Mutating an antibody against a YlxR domain-containing protein

The target was a YlxR domain-containing protein from Bacillota: MKKRKIPMRKCVGCQEMMPKKSLLRVVITPDDETHIDTTGKKSGRGSYVCYDEECLNKAMKNKGLEKSLKAKINKEMYETIDYSIKRYNLLNKGNNEI

The starting antibody Fv, with its heavy (H:) and light (L:) chains each numbered sequentially: VH: QVQLVQSGAEVKKPGSSVKVSCKASGGTSKNYTISWVRQAPGQGLEWMGWIFPILNLTNYAQKFQGRVIITADESSNTAYMELNSLKSEDTAVYYCAKLLDYDSYSRKYDFNVILAIWGQGTMVTVSS VL: DIVLTQTPLSLPVSLGDQASISCRSSQSLLNSDGNTYLHWYLQKPGQSPKLLIYKVSNRFSGVPDRFSGSGSGTDFTLKISRVEAEDLGVYFCSQSINYTYATFGAGTKLELK

A model of the two together, with the target as the first chain:
Amino acid sequence: MKKRKIPMRKCVGCQEMMPKKSLLRVVITPDDETHIDTTGKKSGRGSYVCYDEECLNKAMKNKGLEKSLKAKINKEMYETIDYSIKRYNLLNKGNNEI
Amino acid sequence: QVQLVQSGAEVKKPGSSVKVSCKASGGTSKNYTISWVRQAPGQGLEWMGWIFPILNLTNYAQKFQGRVIITADESSNTAYMELNSLKSEDTAVYYCAKLLDYDSYSRKYDFNVILAIWGQGTMVTVSS
Amino acid sequence: DIVLTQTPLSLPVSLGDQASISCRSSQSLLNSDGNTYLHWYLQKPGQSPKLLIYKVSNRFSGVPDRFSGSGSGTDFTLKISRVEAEDLGVYFCSQSINYTYATFGAGTKLELK
């Protein structure tokens, strides 16, 4: 019986290979617009970062998303990525429990 | 400034479902979270759940878990609330509301349920 | 669940009066992040609720300075220094100390004598 392969991708912040589903995907679509794509179904070149604020910070310093996507990432998209990581972590960690 | 416009009033039979829409306009459509709150006639406010559309993340009040489905269509900037297995006690005005998100006093994002901008409300009447 | 108890449920006033509305929480609303998550909404007759004050004392954009909020822990107060006709309606306190949900008080109706 053949085991399923889990798709792996590199986080452009920490450079570690992670399961694809555990990473935030940023895609540049054929019309040169950048989007967050949680489904993996948007057409275009994708780049990945952990749901980790330090990984985003590393990616911003090393221009990892820009290099991987071969495109500019504007301030508004970085703010959207940051907001999404924070929202994800607050929901999934439960850190603000009474 | 963001504005939220909801779909029109509905009359439903017990056991059916209703789907209310909430369209956002006039602001940044990508960085918002939408909550749903209802108010039965002459009663108080009852939080139902929220959605963060960019990640398709949802959270539901325990009372509505299993009966409510909150969705969003990013391309149309529209959130939806579907309530199934309707009963007469589900007769209420249903509101959508955008969370505050950015707290200008602390200059930080705050993801708690603080309902900054409200839609006009949608009356749903459940009667036989 | 965290219960919010508002008093009074009805508050008759004359225009120009000072008004004071109390909200008591069954649990502390102080989060480990240092914020206290108690908020106030006003629903005018025939309208949607509107945010007045968030995190105890922060007035939302466009809210007049005659509205003030105070309190800590479990006990909170909304004050209106001089009631105007546009202030009439139902005031709700709300808590969101756990980002997963919110609850509301039963409301206080501010109405003319």

Every structure and binding effect described here was computed, and none was measured.

1. For binding to the target, L:p.Tyr99Arg was predicted to be roughly neutral. Both side chains at this CDR-L3 position rested against the target's Leu90 (target residues carry no prefix). The pose shifted, bringing L:Thr100 against Leu91, while H:Phe111 lost contact with Tyr83 and Lys86, along with its backbone hydrogen bond to Arg87. The starting antibody remained the working design.

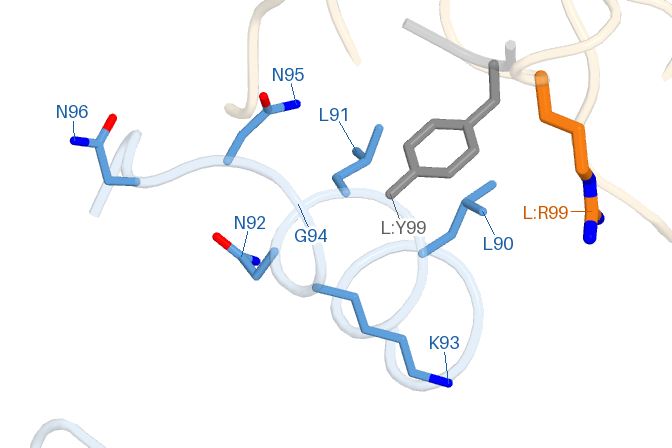
L:p.Tyr99Arg, with the old side chain in gray, the new one in orange and target residues Leu90 through Asn96 in blue. Only one of the repeated predictions is pictured each time, with dashes for its possible hydrogen bonds; the text follows the consensus of the predictions, so the two can differ.

2. With H:p.Phe52Met, predicted binding went down sharply. This CDR-H2 phenylalanine had lain against Tyr83, Ser84 and Arg87 on a helical face of the target, and the mutant could not be placed reliably. A flexible methionine was probably a poor substitute for the broad, rigid ring.

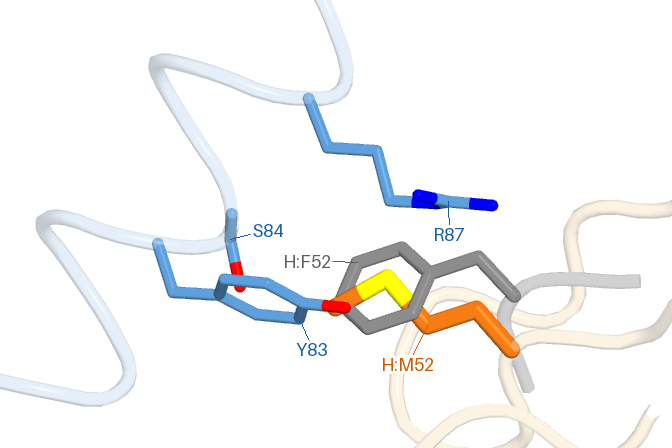
H:p.Phe52Met with target residues Tyr83, Ser84 and Arg87.

3. In the mutant combining H:p.Phe111Trp and L:p.Tyr99Phe, predicted recognition of the target improved over the working design. In CDR-H3, tryptophan kept the contacts with Lys86 and Leu90 and the backbone hydrogen bond to Arg87, but gave up packing against Tyr83 and Arg87. L:Phe99 stayed on Leu90, and L:Thr100 reached Leu91. Neither mutation could be credited alone, and both were carried forward.

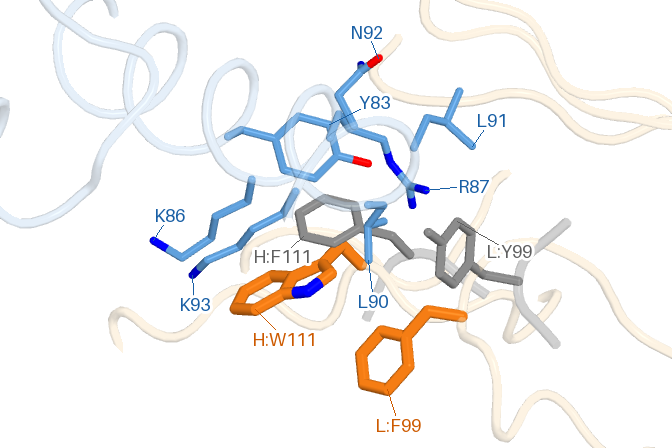
H:p.Phe111Trp and L:p.Tyr99Phe with target residues including Tyr83, Lys86, Arg87 and Leu90.

4. When H:p.Tyr32Trp and H:p.Asn59Arg were present, the antibody's modelled hold loosened greatly. Neither ring at H:32, in CDR-H1, made lasting contact with the target. In CDR-H2, arginine touched Leu91 as asparagine had and added a hydrogen bond to its backbone, while H:Leu57 lost Arg87. These small changes did not explain so large a drop, and the pair was discarded.

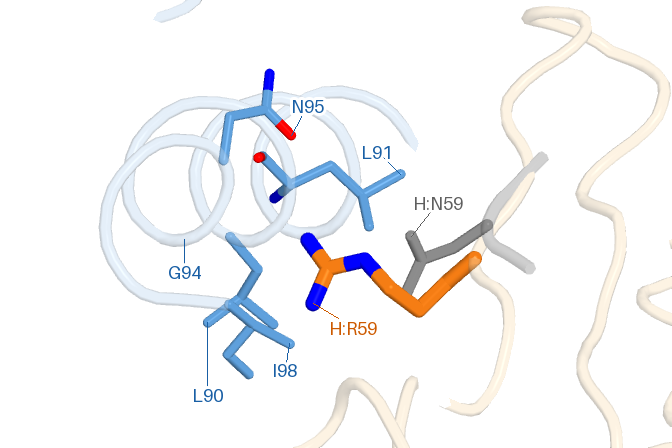
H:p.Asn59Arg with target residues including Leu90, Leu91 and Asn95.

5. For target binding, H:p.Leu99Ile was computed to be detrimental. This CDR-H3 leucine had only grazed Arg87, and isoleucine just brushed Tyr83. Elsewhere, H:Leu57 gained Tyr88, but H:Asp101 lost its hydrogen bond to Tyr83. Branching closer to the backbone may have nudged the loop out of position.

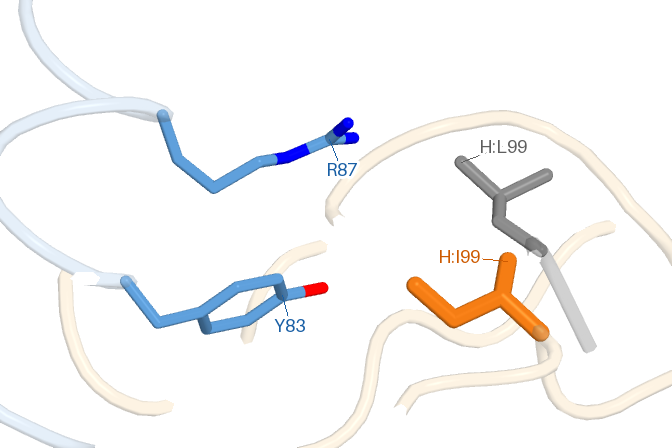
H:p.Leu99Ile with target residues Tyr83 and Arg87.

6. With H:p.Leu55Ile and H:p.Leu57Phe, both in CDR-H2, predicted binding fell steeply. H:Ile55 kept Thr38 and Ser84 but lost Tyr51 and Tyr88. H:Phe57 kept Arg87 and Leu91 and added Tyr88 and Asn92. Both replacements were hydrophobic, which suggested that shape mattered here, although their separate effects were unknown.

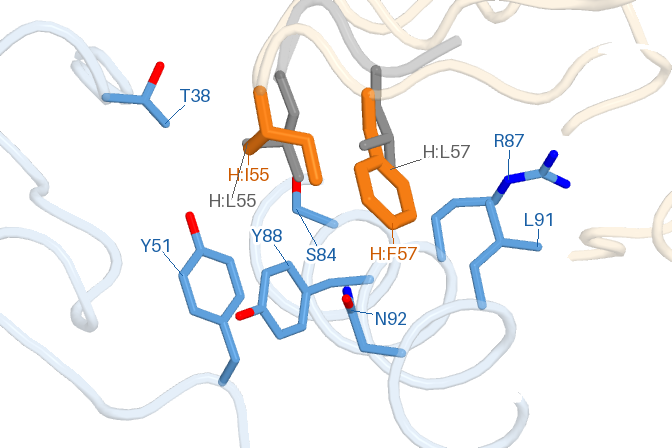
H:p.Leu55Ile and H:p.Leu57Phe with target residues including Thr38, Tyr51, Tyr88 and Leu91.

7. In the H:p.Ile54Phe mutant, predicted recognition was far poorer than in the working design. Isoleucine had reached from CDR-H2 to Ile36 on a target strand, pairing two aliphatic side chains. With phenylalanine, no dependable binding pose emerged, perhaps because the ring was too bulky for that spot.

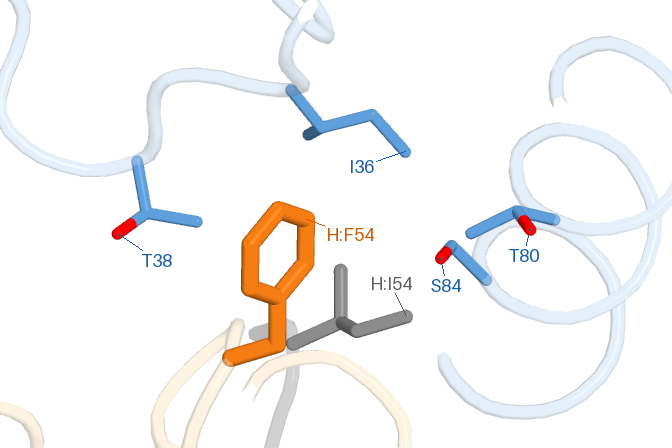
H:p.Ile54Phe with target residues Ile36, Thr38, Thr80 and Ser84.

8. Once H:p.Asn59Trp was in place, the computed hold on the target loosened. Tryptophan preserved asparagine's contact with Leu91 and extended to Asn95. H:Leu57 gained Tyr88, while L:Thr100 came away from Leu91. Together with the earlier arginine mutant, this hinted that large side chains fitted poorly at H:59.

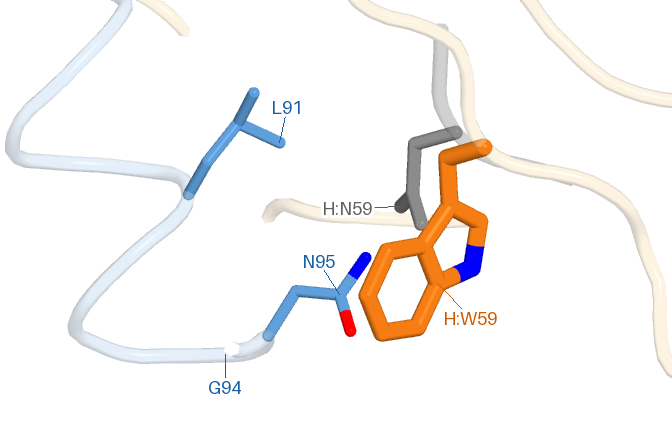
H:p.Asn59Trp with target residues Leu91, Gly94 and Asn95.

9. For binding, L:p.Phe99His was predicted to be detrimental. Both rings lay against Leu90, so the contacts alone gave no explanation. Phenylalanine may have offered that leucine a better hydrophobic partner, though arginine's earlier tie with tyrosine argued against a simple rule about polarity.

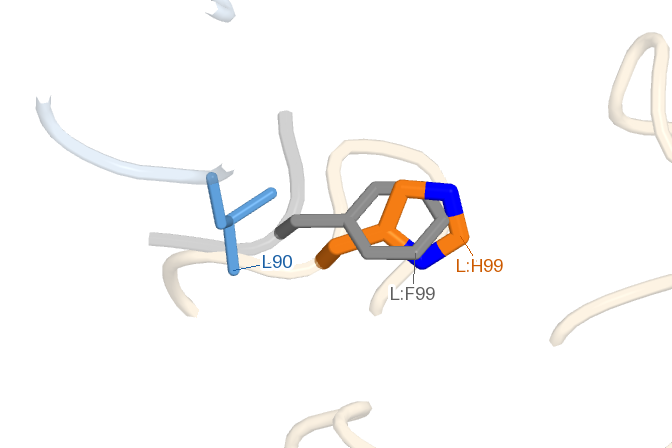
L:p.Phe99His with target residue Leu90.

10. With H:p.Thr33Val and H:p.Leu55Glu, expected binding dropped a long way. In CDR-H1, threonine had hydrogen-bonded to Tyr83 and leaned on Arg87, while H:Leu55 had nestled among Thr38, Tyr51, Ser84 and Tyr88. The mutant had no trustworthy pose. Removing the hydroxyl, putting a charge in leucine's place, or both could have been responsible.

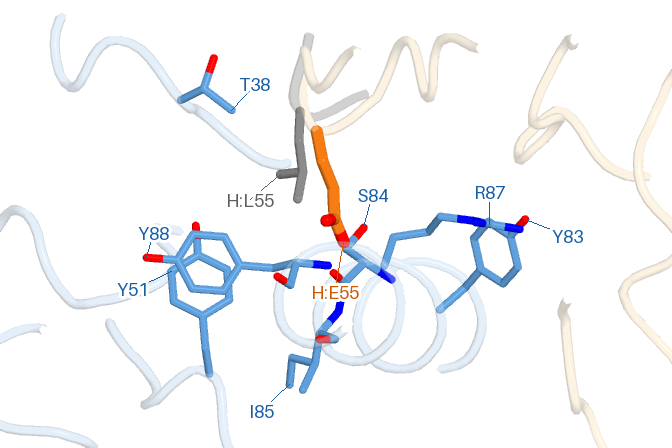
H:p.Leu55Glu laid onto the earlier design's pose, with target residues including Thr38, Tyr51, Ser84 and Tyr88.

11. In the H:p.Thr33Leu mutant, modelled recognition was poorer than in the working design. Leucine still touched Arg87 but could not supply threonine's hydrogen bond to Tyr83. H:Trp50 and H:Leu57 both lost Arg87, with the latter picking up Tyr88. A small polar residue seemed to suit this position better.

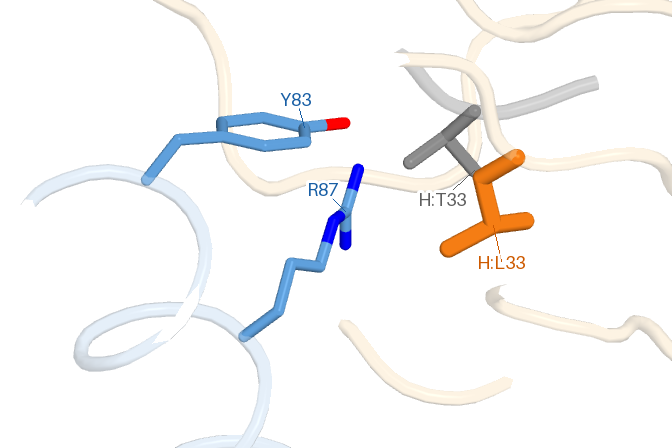
H:p.Thr33Leu with target residues Tyr83 and Arg87.

12. When H:p.Asn31Val was present, the predicted hold on the target tightened. Neither the working design's asparagine nor the new valine made a persistent contact from this CDR-H1 position. Next door, however, H:Tyr32 began to pack against Thr80 and hydrogen-bond to it, while L:Thr100 lost Leu91. Valine may have helped indirectly by adjusting the loop, and it joined the working design.

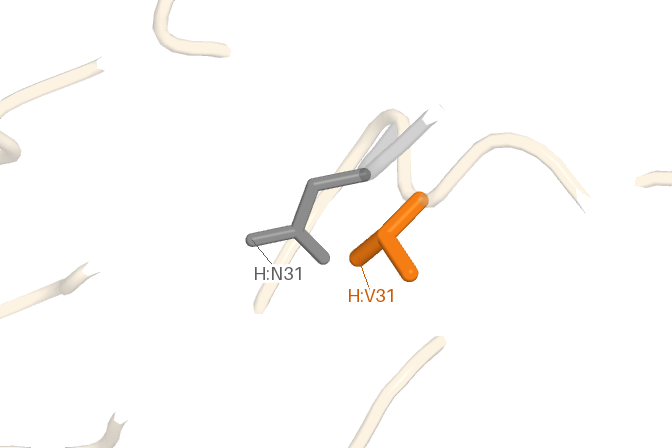
H:p.Asn31Val, with no target residue close enough to be drawn.

13. For binding to the target, H:p.Ile54Met together with H:p.Asp101Pro was predicted to be highly detrimental. Methionine kept Ile36 and added Thr80, but proline in CDR-H3 lost aspartate's hydrogen bond and packing with Tyr83. H:Val31 now touched Thr80 and Tyr83, while H:Tyr32 let go of both. The lost hydrogen bonds were a plausible cause, but neither mutation was tested alone.

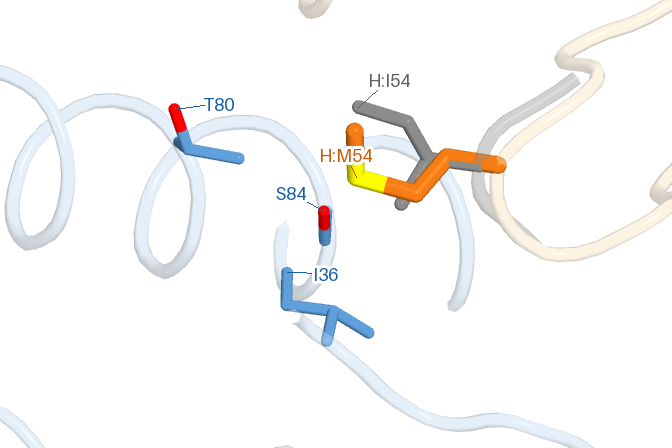
H:p.Ile54Met with target residues Ile36, Thr80 and Ser84.

14. With H:p.Trp50Tyr, computed binding went down. This CDR-H2 tryptophan had covered Arg87 and Leu91. Tyrosine kept Leu91 but exchanged the packing against Arg87 for a hydrogen bond. The wide indole surface was apparently worth more against arginine than the new polar link.

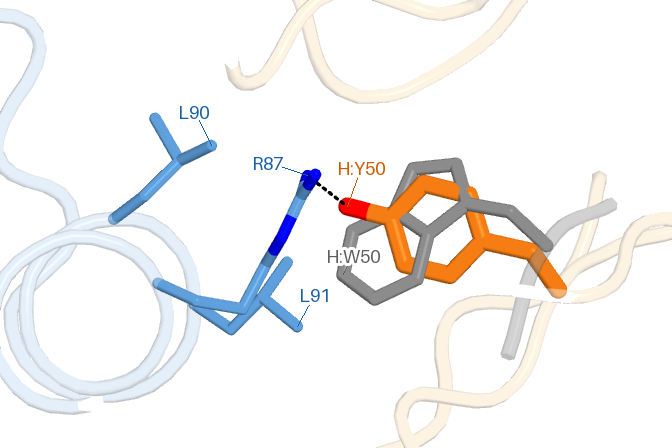
H:p.Trp50Tyr with target residues Arg87, Leu90 and Leu91.

15. In the H:p.Trp111Leu mutant, predicted recognition was better than in the working design, where tryptophan by now lay against Tyr83 and Lys86. Leucine kept those contacts and the backbone hydrogen bond to Arg87, and also packed against Arg87 and Leu90. The smaller side chain probably settled more easily onto the helix. It was carried forward, though never compared directly with the original phenylalanine, which had touched the same residues.

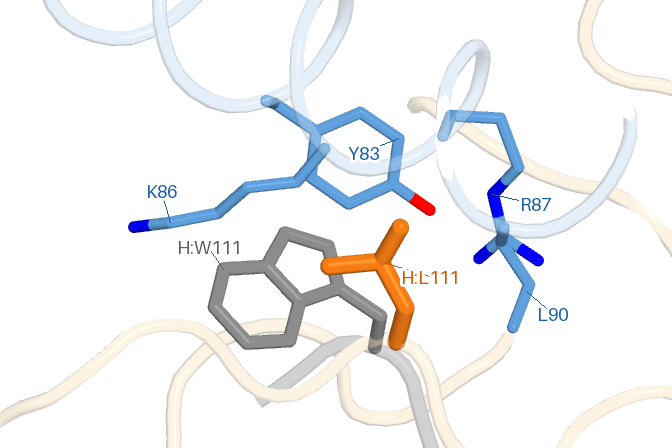
H:p.Trp111Leu with target residues Tyr83, Lys86, Arg87 and Leu90.

16. With H:p.Tyr109Ile in place, the modelled hold stayed about the same. This CDR-H3 tyrosine had touched Glu79 and hydrogen-bonded to it, whereas isoleucine lay against Asp82, Tyr83 and Lys86. One set of contacts seemed to make up for the other, and the working design kept its tyrosine.

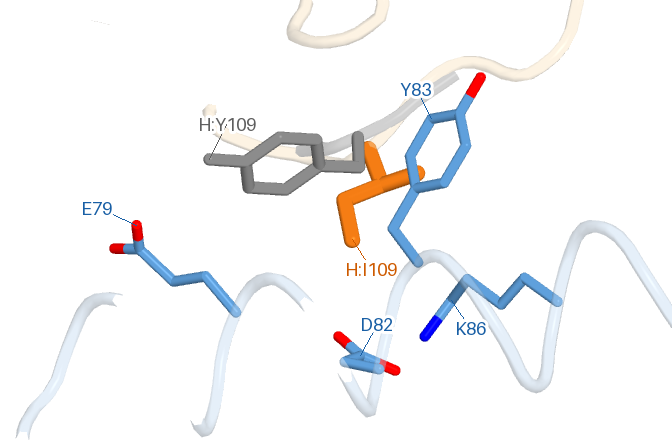
H:p.Tyr109Ile with target residues Glu79, Asp82, Tyr83 and Lys86.

17. For target binding, H:p.Leu55Asp was predicted to be severely detrimental. Aspartate kept Thr38 but lost leucine's contacts with Ser84 and Tyr88. H:Tyr32 also came away from Thr80 and Tyr83, although H:Val31 and H:Tyr109 gained Tyr83 and H:Thr33 formed a hydrogen bond to Arg87. A short, charged side chain probably could not fill leucine's space and was costly to shield from water.

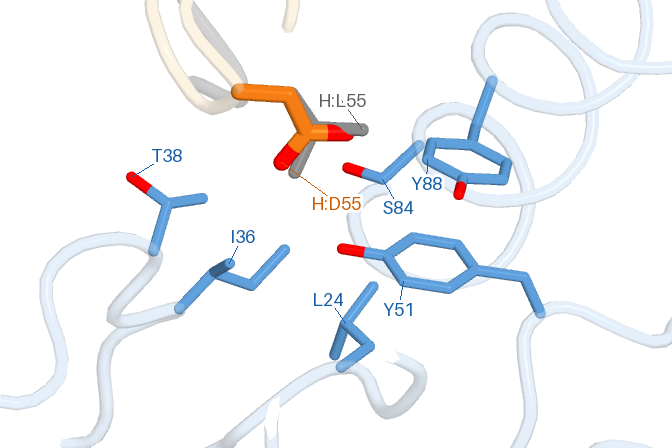
H:p.Leu55Asp with target residues including Thr38, Ser84 and Tyr88.

The best design overall was mutant 15, which was predicted to bind far better than the starting antibody. Its net changes were H:p.Asn31Val, H:p.Phe111Leu (by way of tryptophan) and L:p.Tyr99Phe.

Its sequence: VH: QVQLVQSGAEVKKPGSSVKVSCKASGGTSKVYTISWVRQAPGQGLEWMGWIFPILNLTNYAQKFQGRVIITADESSNTAYMELNSLKSEDTAVYYCAKLLDYDSYSRKYDLNVILAIWGQGTMVTVSS VL: DIVLTQTPLSLPVSLGDQASISCRSSQSLLNSDGNTYLHWYLQKPGQSPKLLIYKVSNRFSGVPDRFSGSGSGTDFTLKISRVEAEDLGVYFCSQSINFTYATFGAGTKLELK

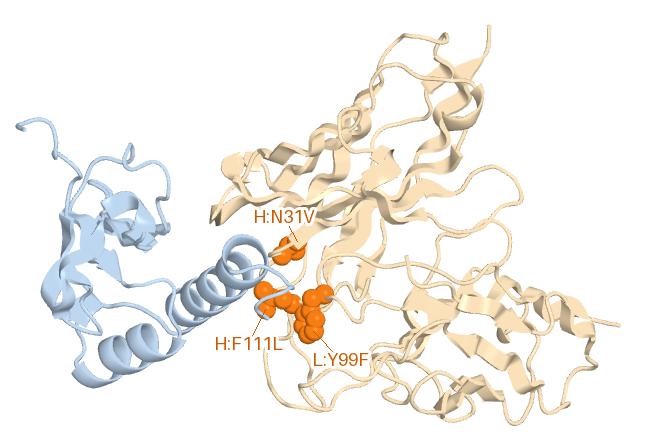
The whole final complex, with the target in pale blue, the antibody in pale orange and the side chains that differ from the start as orange spheres.

The predictions favored a binder that covered the target's helical face from Glu79 to Leu91, centered on Tyr83 and Arg87. CDR-H2 supplied much of the packing, with broad aromatic rings at H:50 and H:52, isoleucine at H:54 against Ile36, and leucines at H:55 and H:57 around Tyr88. Leucine was preferred to tryptophan at H:111, and phenylalanine to histidine at L:99, both beside Leu90.

The favored polar contacts were the hydrogen bonds from H:Thr33 and H:Asp101 to Tyr83, and from H:Tyr32 to Thr80, which appeared with valine at H:31. Position H:109 was more forgiving and accepted either tyrosine or isoleucine.

The predictions argued against negative charge at H:55, extra bulk at H:33, H:54 or H:59, a smaller ring at H:50, loss of the ring at H:52, and changes that disturbed the hydrogen bonds to Tyr83, even indirectly as at H:99. New contacts alone were a poor guide, since several mutants gained them and were still expected to bind more weakly.